Student: What are the two sequences?

Tutor: The target is integration host factor from Bacteroides: MTQKELIKSISLKTGYKREVVEKIMTAYTAVAFEEFERQGSIKLSNLGVLRYTNSIPHNGYNPVSGKHMVFTGRNKIKFIPSKALDMMLNKPKGN

The starting minibinder is: SSVREALKELVELLQRLAKSPRGLEAVIRAGFAFEVSMLALEERMSEGSSSEERERAVLEAAELAKEFARAALEEIES

Backbone model:
Amino acid sequence: MTQKELIKSISLKTGYKREVVEKIMTAYTAVAFEEFERQGSIKLSNLGVLRYTNSIPHNGYNPVSGKHMVFTGRNKIKFIPSKALDMMLNKPKGN
Amino acid sequence: SSVREALKELVELLQRLAKSPRGLEAVIRAGFAFEVSMLALEERMSEGSSSEERERAVLEAAELAKEFARAALEEIES
């Protein structure tokens, strides 16, 4: 489904007009990006955490040696499911 | 159960989307869709809902977020 279709579906579920839903979703996304940039993570309540992992320098130029280098690894963004979801997904068999 | 399967698929789609910088916005918006759907459904259910009604609400919210996340992933990978 497209973003336009998503907005319509949320509008139907909440009873708010499409214009209101679009504004709130845009604001939510902007605030989430700002928090993500500032903290390196954002909690998506009940689902998990979207987290920026810095494990290795990014590629490119080594200013000390003056040489181009390719480092294995890079900054990664991961979605980490909540503990409740992780336990549910990793159970040997459902309840 | 259909709820467990839907949530599993949603998590997998979100994890695949998160591997790409282009997928970050879609992960956030899918999470928004899920949370807002749950809040709207829970508001209606706060008056003595059954566990079956709660499961149906979770399934509905997960399916909405999953359909969006799947479409976003296809755009990024195409």

Student: Where do they meet?

Tutor: Binder helix 1 lies along target Phe79, Leu85 and Leu89. Helix 2 crosses a largely hydrophobic surface including target Ile10, Tyr28, Phe33 and Leu47, and helix 3 covers the target's N-terminus. All structures and binding effects here are computed predictions, not measurements.

Student: What does F68L do in helix 3?

Tutor: Predicted affinity is much lower. Binder Phe68 rests against target Met1, Thr2, Gln3 and Leu6, and leucine may be too small to span them. The mutant cannot be placed reliably, so its contacts are unknown.

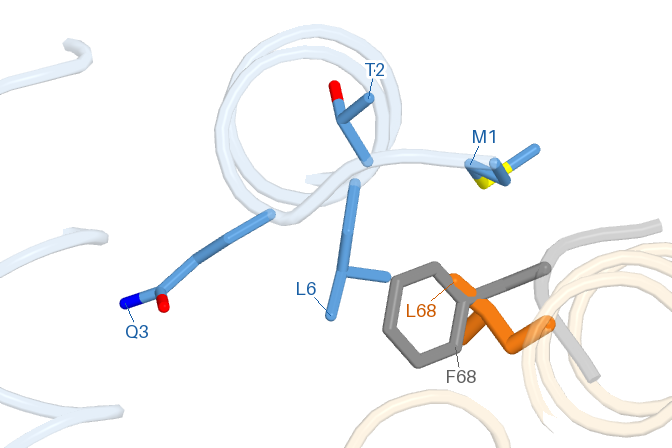
F68L by target Met1, Thr2, Gln3 and Leu6, with the old side chain gray, the new orange and target residues blue. Dashes in these pictures mark polar contacts in a single prediction; the text counts only contacts that most of the models share.

Student: And L7E with E67F?

Tutor: The pair gives far lower predicted affinity and no dependable binding geometry. Binder Leu7 touches target Leu85 and Met88, while binder Glu67 meets target Met1. Burying a charge at position 7 could be costly, but either swap may be responsible.

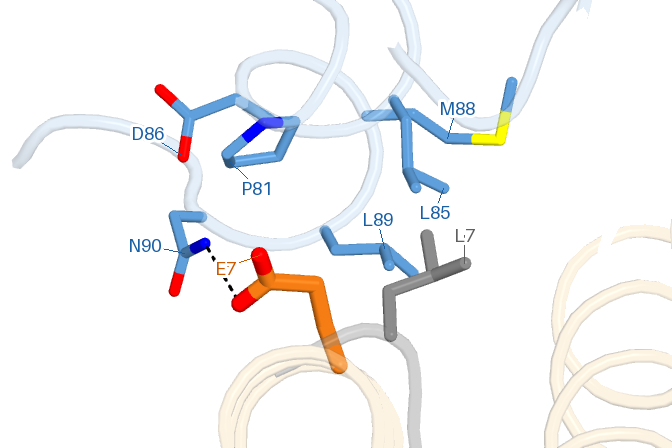
L7E near target Leu85, Met88 and Leu89.

Student: What about F34T in helix 2?

Tutor: Predicted affinity is lower. Threonine still reaches target Leu47, but probably covers it less well than a ring. Binder Leu10 also loses touch with that leucine.

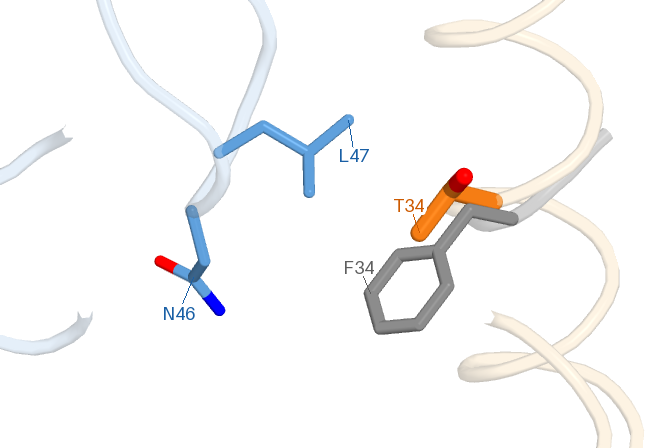
F34T beside target Asn46 and Leu47.

Student: How does E35H fare?

Tutor: It leaves predicted affinity about the same. Histidine lies against target Ser45 as glutamate does, suggesting that a negative charge is dispensable here.

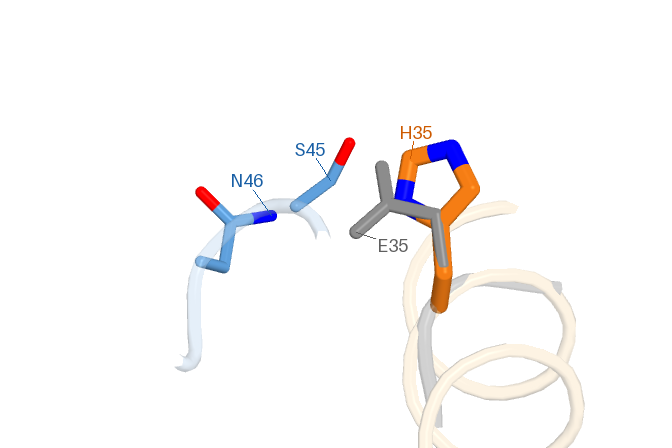
E35H beside target Ser45 and Asn46.

Student: Suppose F32Y accompanies F68L.

Tutor: Predicted affinity is far lower, and the placement is uncertain. Binder Phe32 nestles among target Ile10, Ile24, Met25 and Tyr28, where a hydroxyl might fit poorly. But F68L alone causes a large drop, so we cannot judge Tyr32.

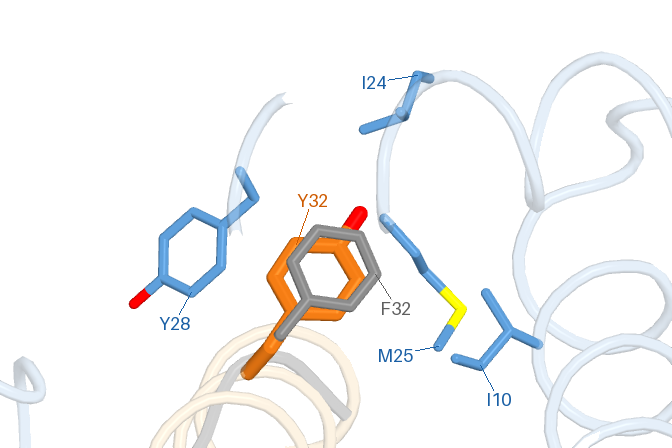
F32Y among target Ile10, Ile24, Met25 and Tyr28.

Student: What follows from A18Q with L64Q?

Tutor: Much lower predicted affinity, with no trustworthy model of the complex. Binder Ala18 sits against target Ile77 and Lys78, and binder Leu64 against target Met1, Leu6 and Lys13. Glutamine might crowd the first spot or be too polar for the second.

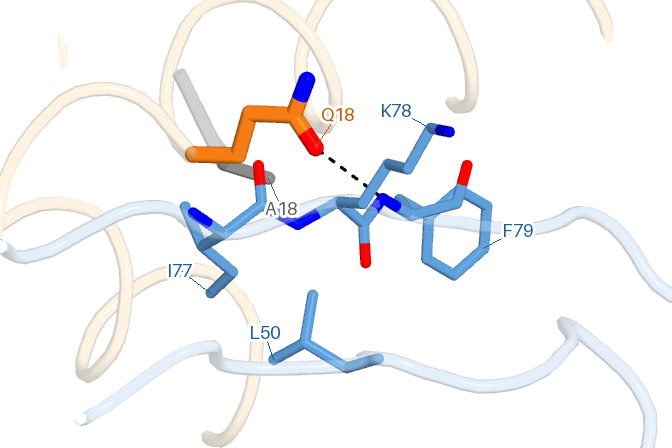
A18Q near target Leu50, Ile77, Lys78 and Phe79.

Student: What if E25D shortens an acidic side chain?

Tutor: Predicted affinity hardly changes. Aspartate keeps glutamate's contact with target Phe33 but loses target Thr29, as does the hydrogen bond from binder Arg29. Those contacts seem expendable, and we still keep the starting sequence.

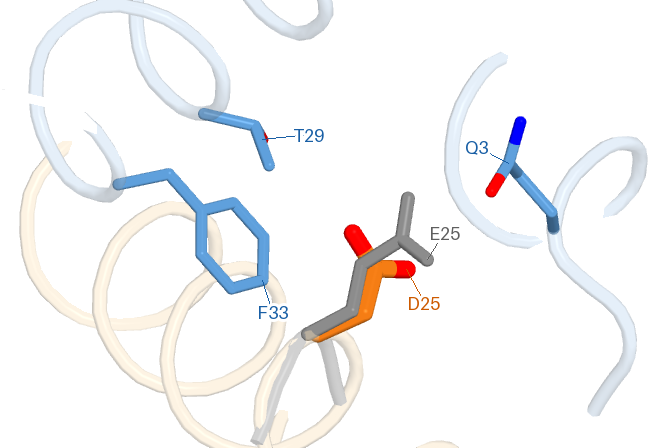
E25D near target Gln3, Thr29 and Phe33.

Student: And R4Q together with I28N?

Tutor: This mutant has lower predicted affinity. Binder Gln4 touches target Met88 without arginine's hydrogen bond to its backbone. Binder Asn28 hydrogen-bonds to target Thr29 but gives up isoleucine's contacts with target Ala32, Phe33 and Leu50. Lost hydrophobic burial is a plausible cause, though neither swap is isolated.

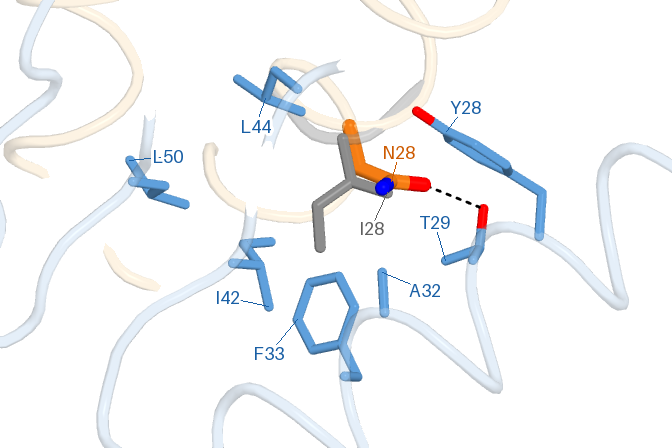
I28N among target Tyr28, Thr29, Ala32, Phe33 and Leu50.

Student: What does S37V do in helix 2?

Tutor: Predicted affinity is higher, making this the working design. Like serine, valine touches target Lys13, but it probably suits the lysine's hydrocarbon stem better. Nearby, binder Ala33 gains contact with target Ile10, although some hydrogen bonds elsewhere disappear.

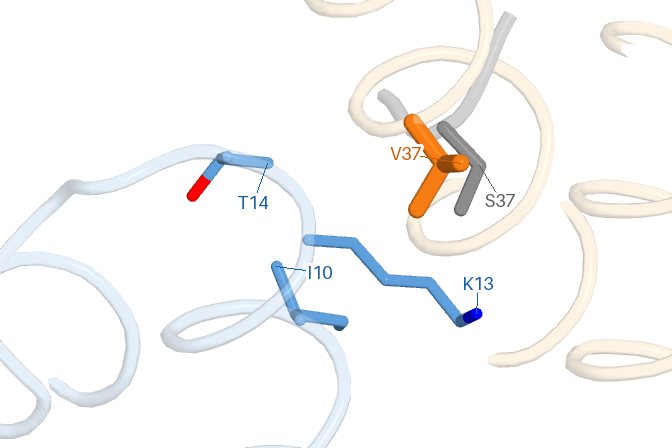
S37V beside target Ile10, Lys13 and Thr14.

Student: What happens on adding L24I and G31T?

Tutor: Together they give higher predicted affinity, and both enter the working design. Binder Leu24 touches target Phe33 and Ile77 in the Val37 design, and isoleucine also reaches target Phe36 and Leu50. Binder Gly31 only grazes target Leu47, whereas threonine settles against it and target Leu44. Both may fill hydrophobic space, but their contributions cannot be separated.

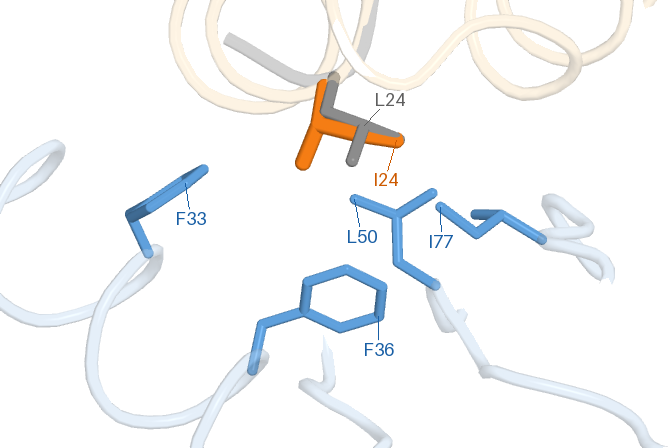
L24I among target Phe33, Phe36, Leu50 and Ile77.

Student: How about M45I?

Tutor: Predicted affinity is essentially unchanged. Neither residue at this helix 2 position makes lasting contact with the target, and methionine stays.

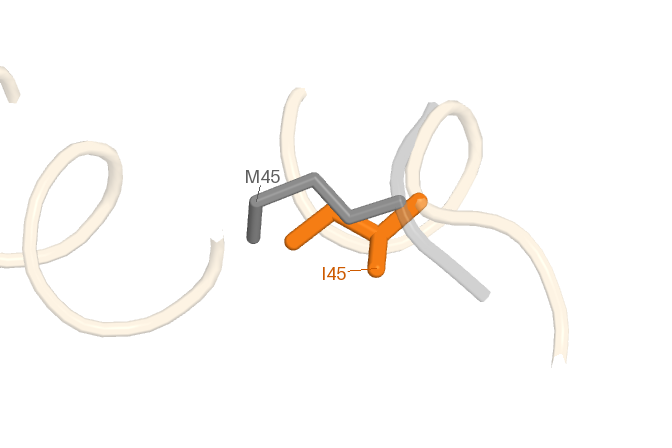
M45I, with no target residue close enough to draw.

Student: And V37T?

Tutor: Predicted affinity comes out lower. Threonine has valine's shape and still touches target Lys13, but a hydroxyl replaces a methyl. Since valine also beats serine, this spot appears to prefer a nonpolar side chain.

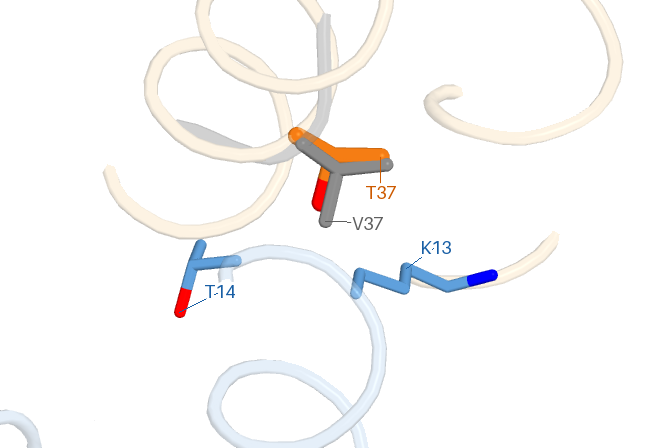
V37T beside target Lys13 and Thr14.

Student: What does E25D do in the present working design?

Tutor: It makes little difference to predicted affinity. Glutamate contacts target Thr29 and Phe33, while aspartate merely brushes Thr29, again suggesting that these contacts contribute little. We keep glutamate.

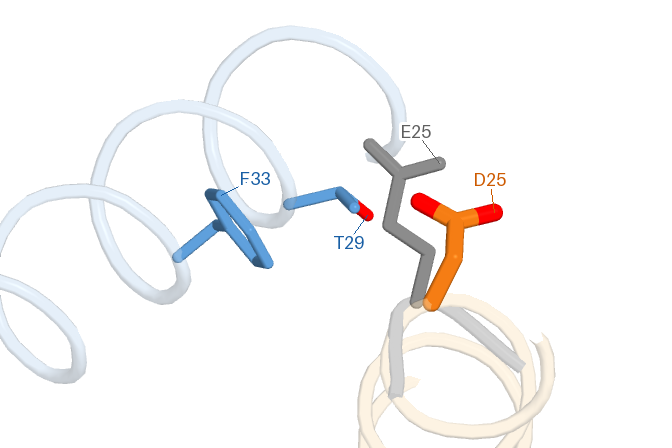
E25D near target Thr29 and Phe33.

Student: What about L14K in helix 1?

Tutor: The result is lower predicted affinity. Both side chains touch target Phe79, but leucine's branched, uncharged tip probably suits that ring better. Binder Thr31 also loses contact with target Leu47.

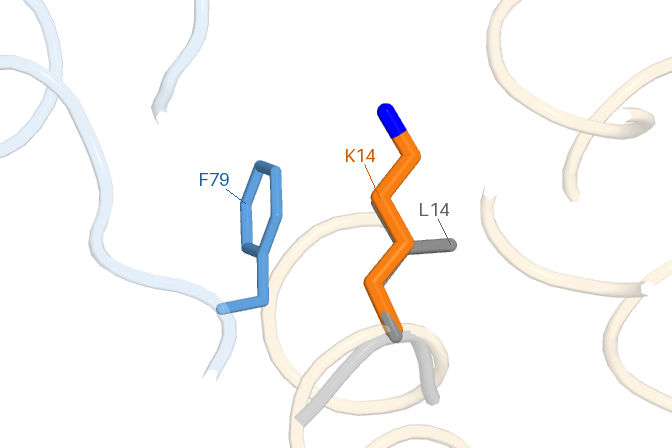
L14K beside target Phe79.

Student: And F34Y with A72Q?

Tutor: Predicted affinity is higher, so the working design takes both. Binder Tyr34 keeps a ring against target Leu47. In helix 3, binder Gln72 hydrogen-bonds to the backbone of target Met1, where alanine has no stable contact. That bond could explain the gain, but neither swap appears alone.

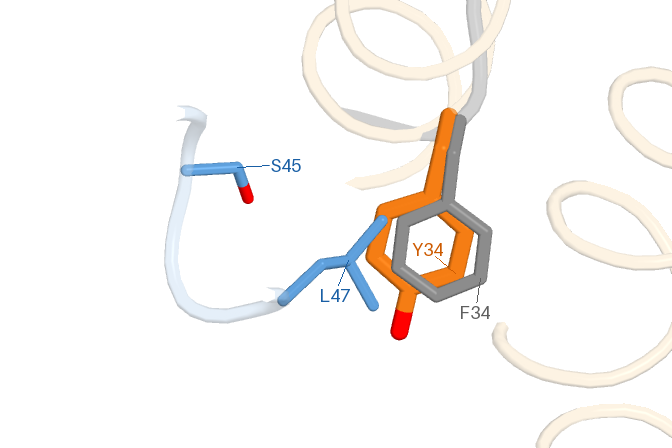
F34Y beside target Ser45 and Leu47.

Student: What does F68Y do?

Tutor: Predicted affinity holds about level, and phenylalanine stays. Either ring contacts target Met1, Thr2 and Leu6. Given the large drop with leucine, a broad aromatic face seems to be what counts.

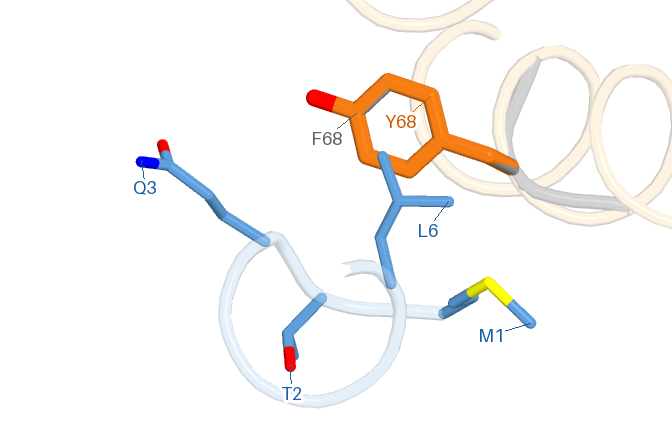
F68Y by target Met1, Thr2, Gln3 and Leu6.

Student: And R4K with K19S?

Tutor: Predicted affinity is about the same, so neither is kept. Binder Arg4 hydrogen-bonds to the backbone of target Met88, Leu89 and Lys91, and lysine retains only the bond to Lys91. At binder position 19, lysine and serine alike just skim target Ile77.

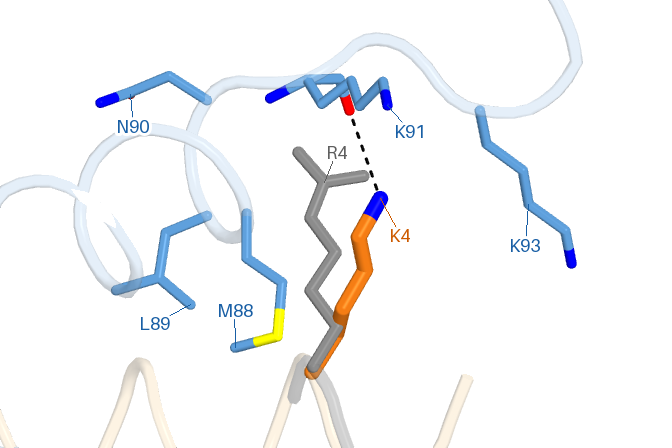
R4K near target Met88, Leu89 and Lys91.

Student: Which design is best overall?

Tutor: The one carrying L24I, G31T, F34Y, S37V and A72Q, with a confidently modelled interface and much higher predicted affinity than the start: SSVREALKELVELLQRLAKSPRGIEAVIRATFAYEVVMLALEERMSEGSSSEERERAVLEAAELAKEFARAQLEEIES

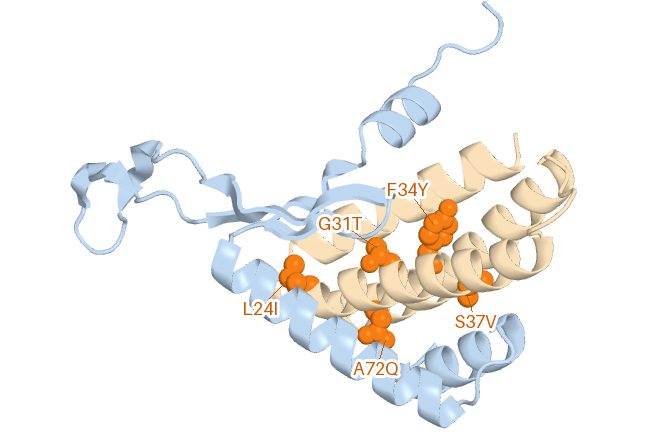
The final complex, with the target pale blue, the binder pale orange and the changed side chains as orange spheres.

Student: So what does this target want from a binder?

Tutor: The predictions favor broad hydrophobic coverage. The clearest preferences, from single swaps, are binder Leu14 against target Phe79, a ring at position 34 against target Leu47, nonpolar Val37 against target Lys13, and an aromatic residue at position 68 over the target's N-terminus.

Paired swaps support, less directly, binder Ile24 and Thr31 on the hydrophobic surface around target Phe33 and Leu44, and binder Gln72 bonding to the target's Met1 backbone. Binder Leu7, Ala18, Ile28, Phe32 and Leu64 also carry the modelled interface, though their individual importance is unresolved. Binder positions 25, 35 and 45 tolerate the swaps tried.

The predictions argue against shrinking the rings at positions 34 and 68, or putting a hydroxyl at 37 or lysine at 14. More tentatively, they discourage polar replacements for Leu7, Ile28 and Leu64.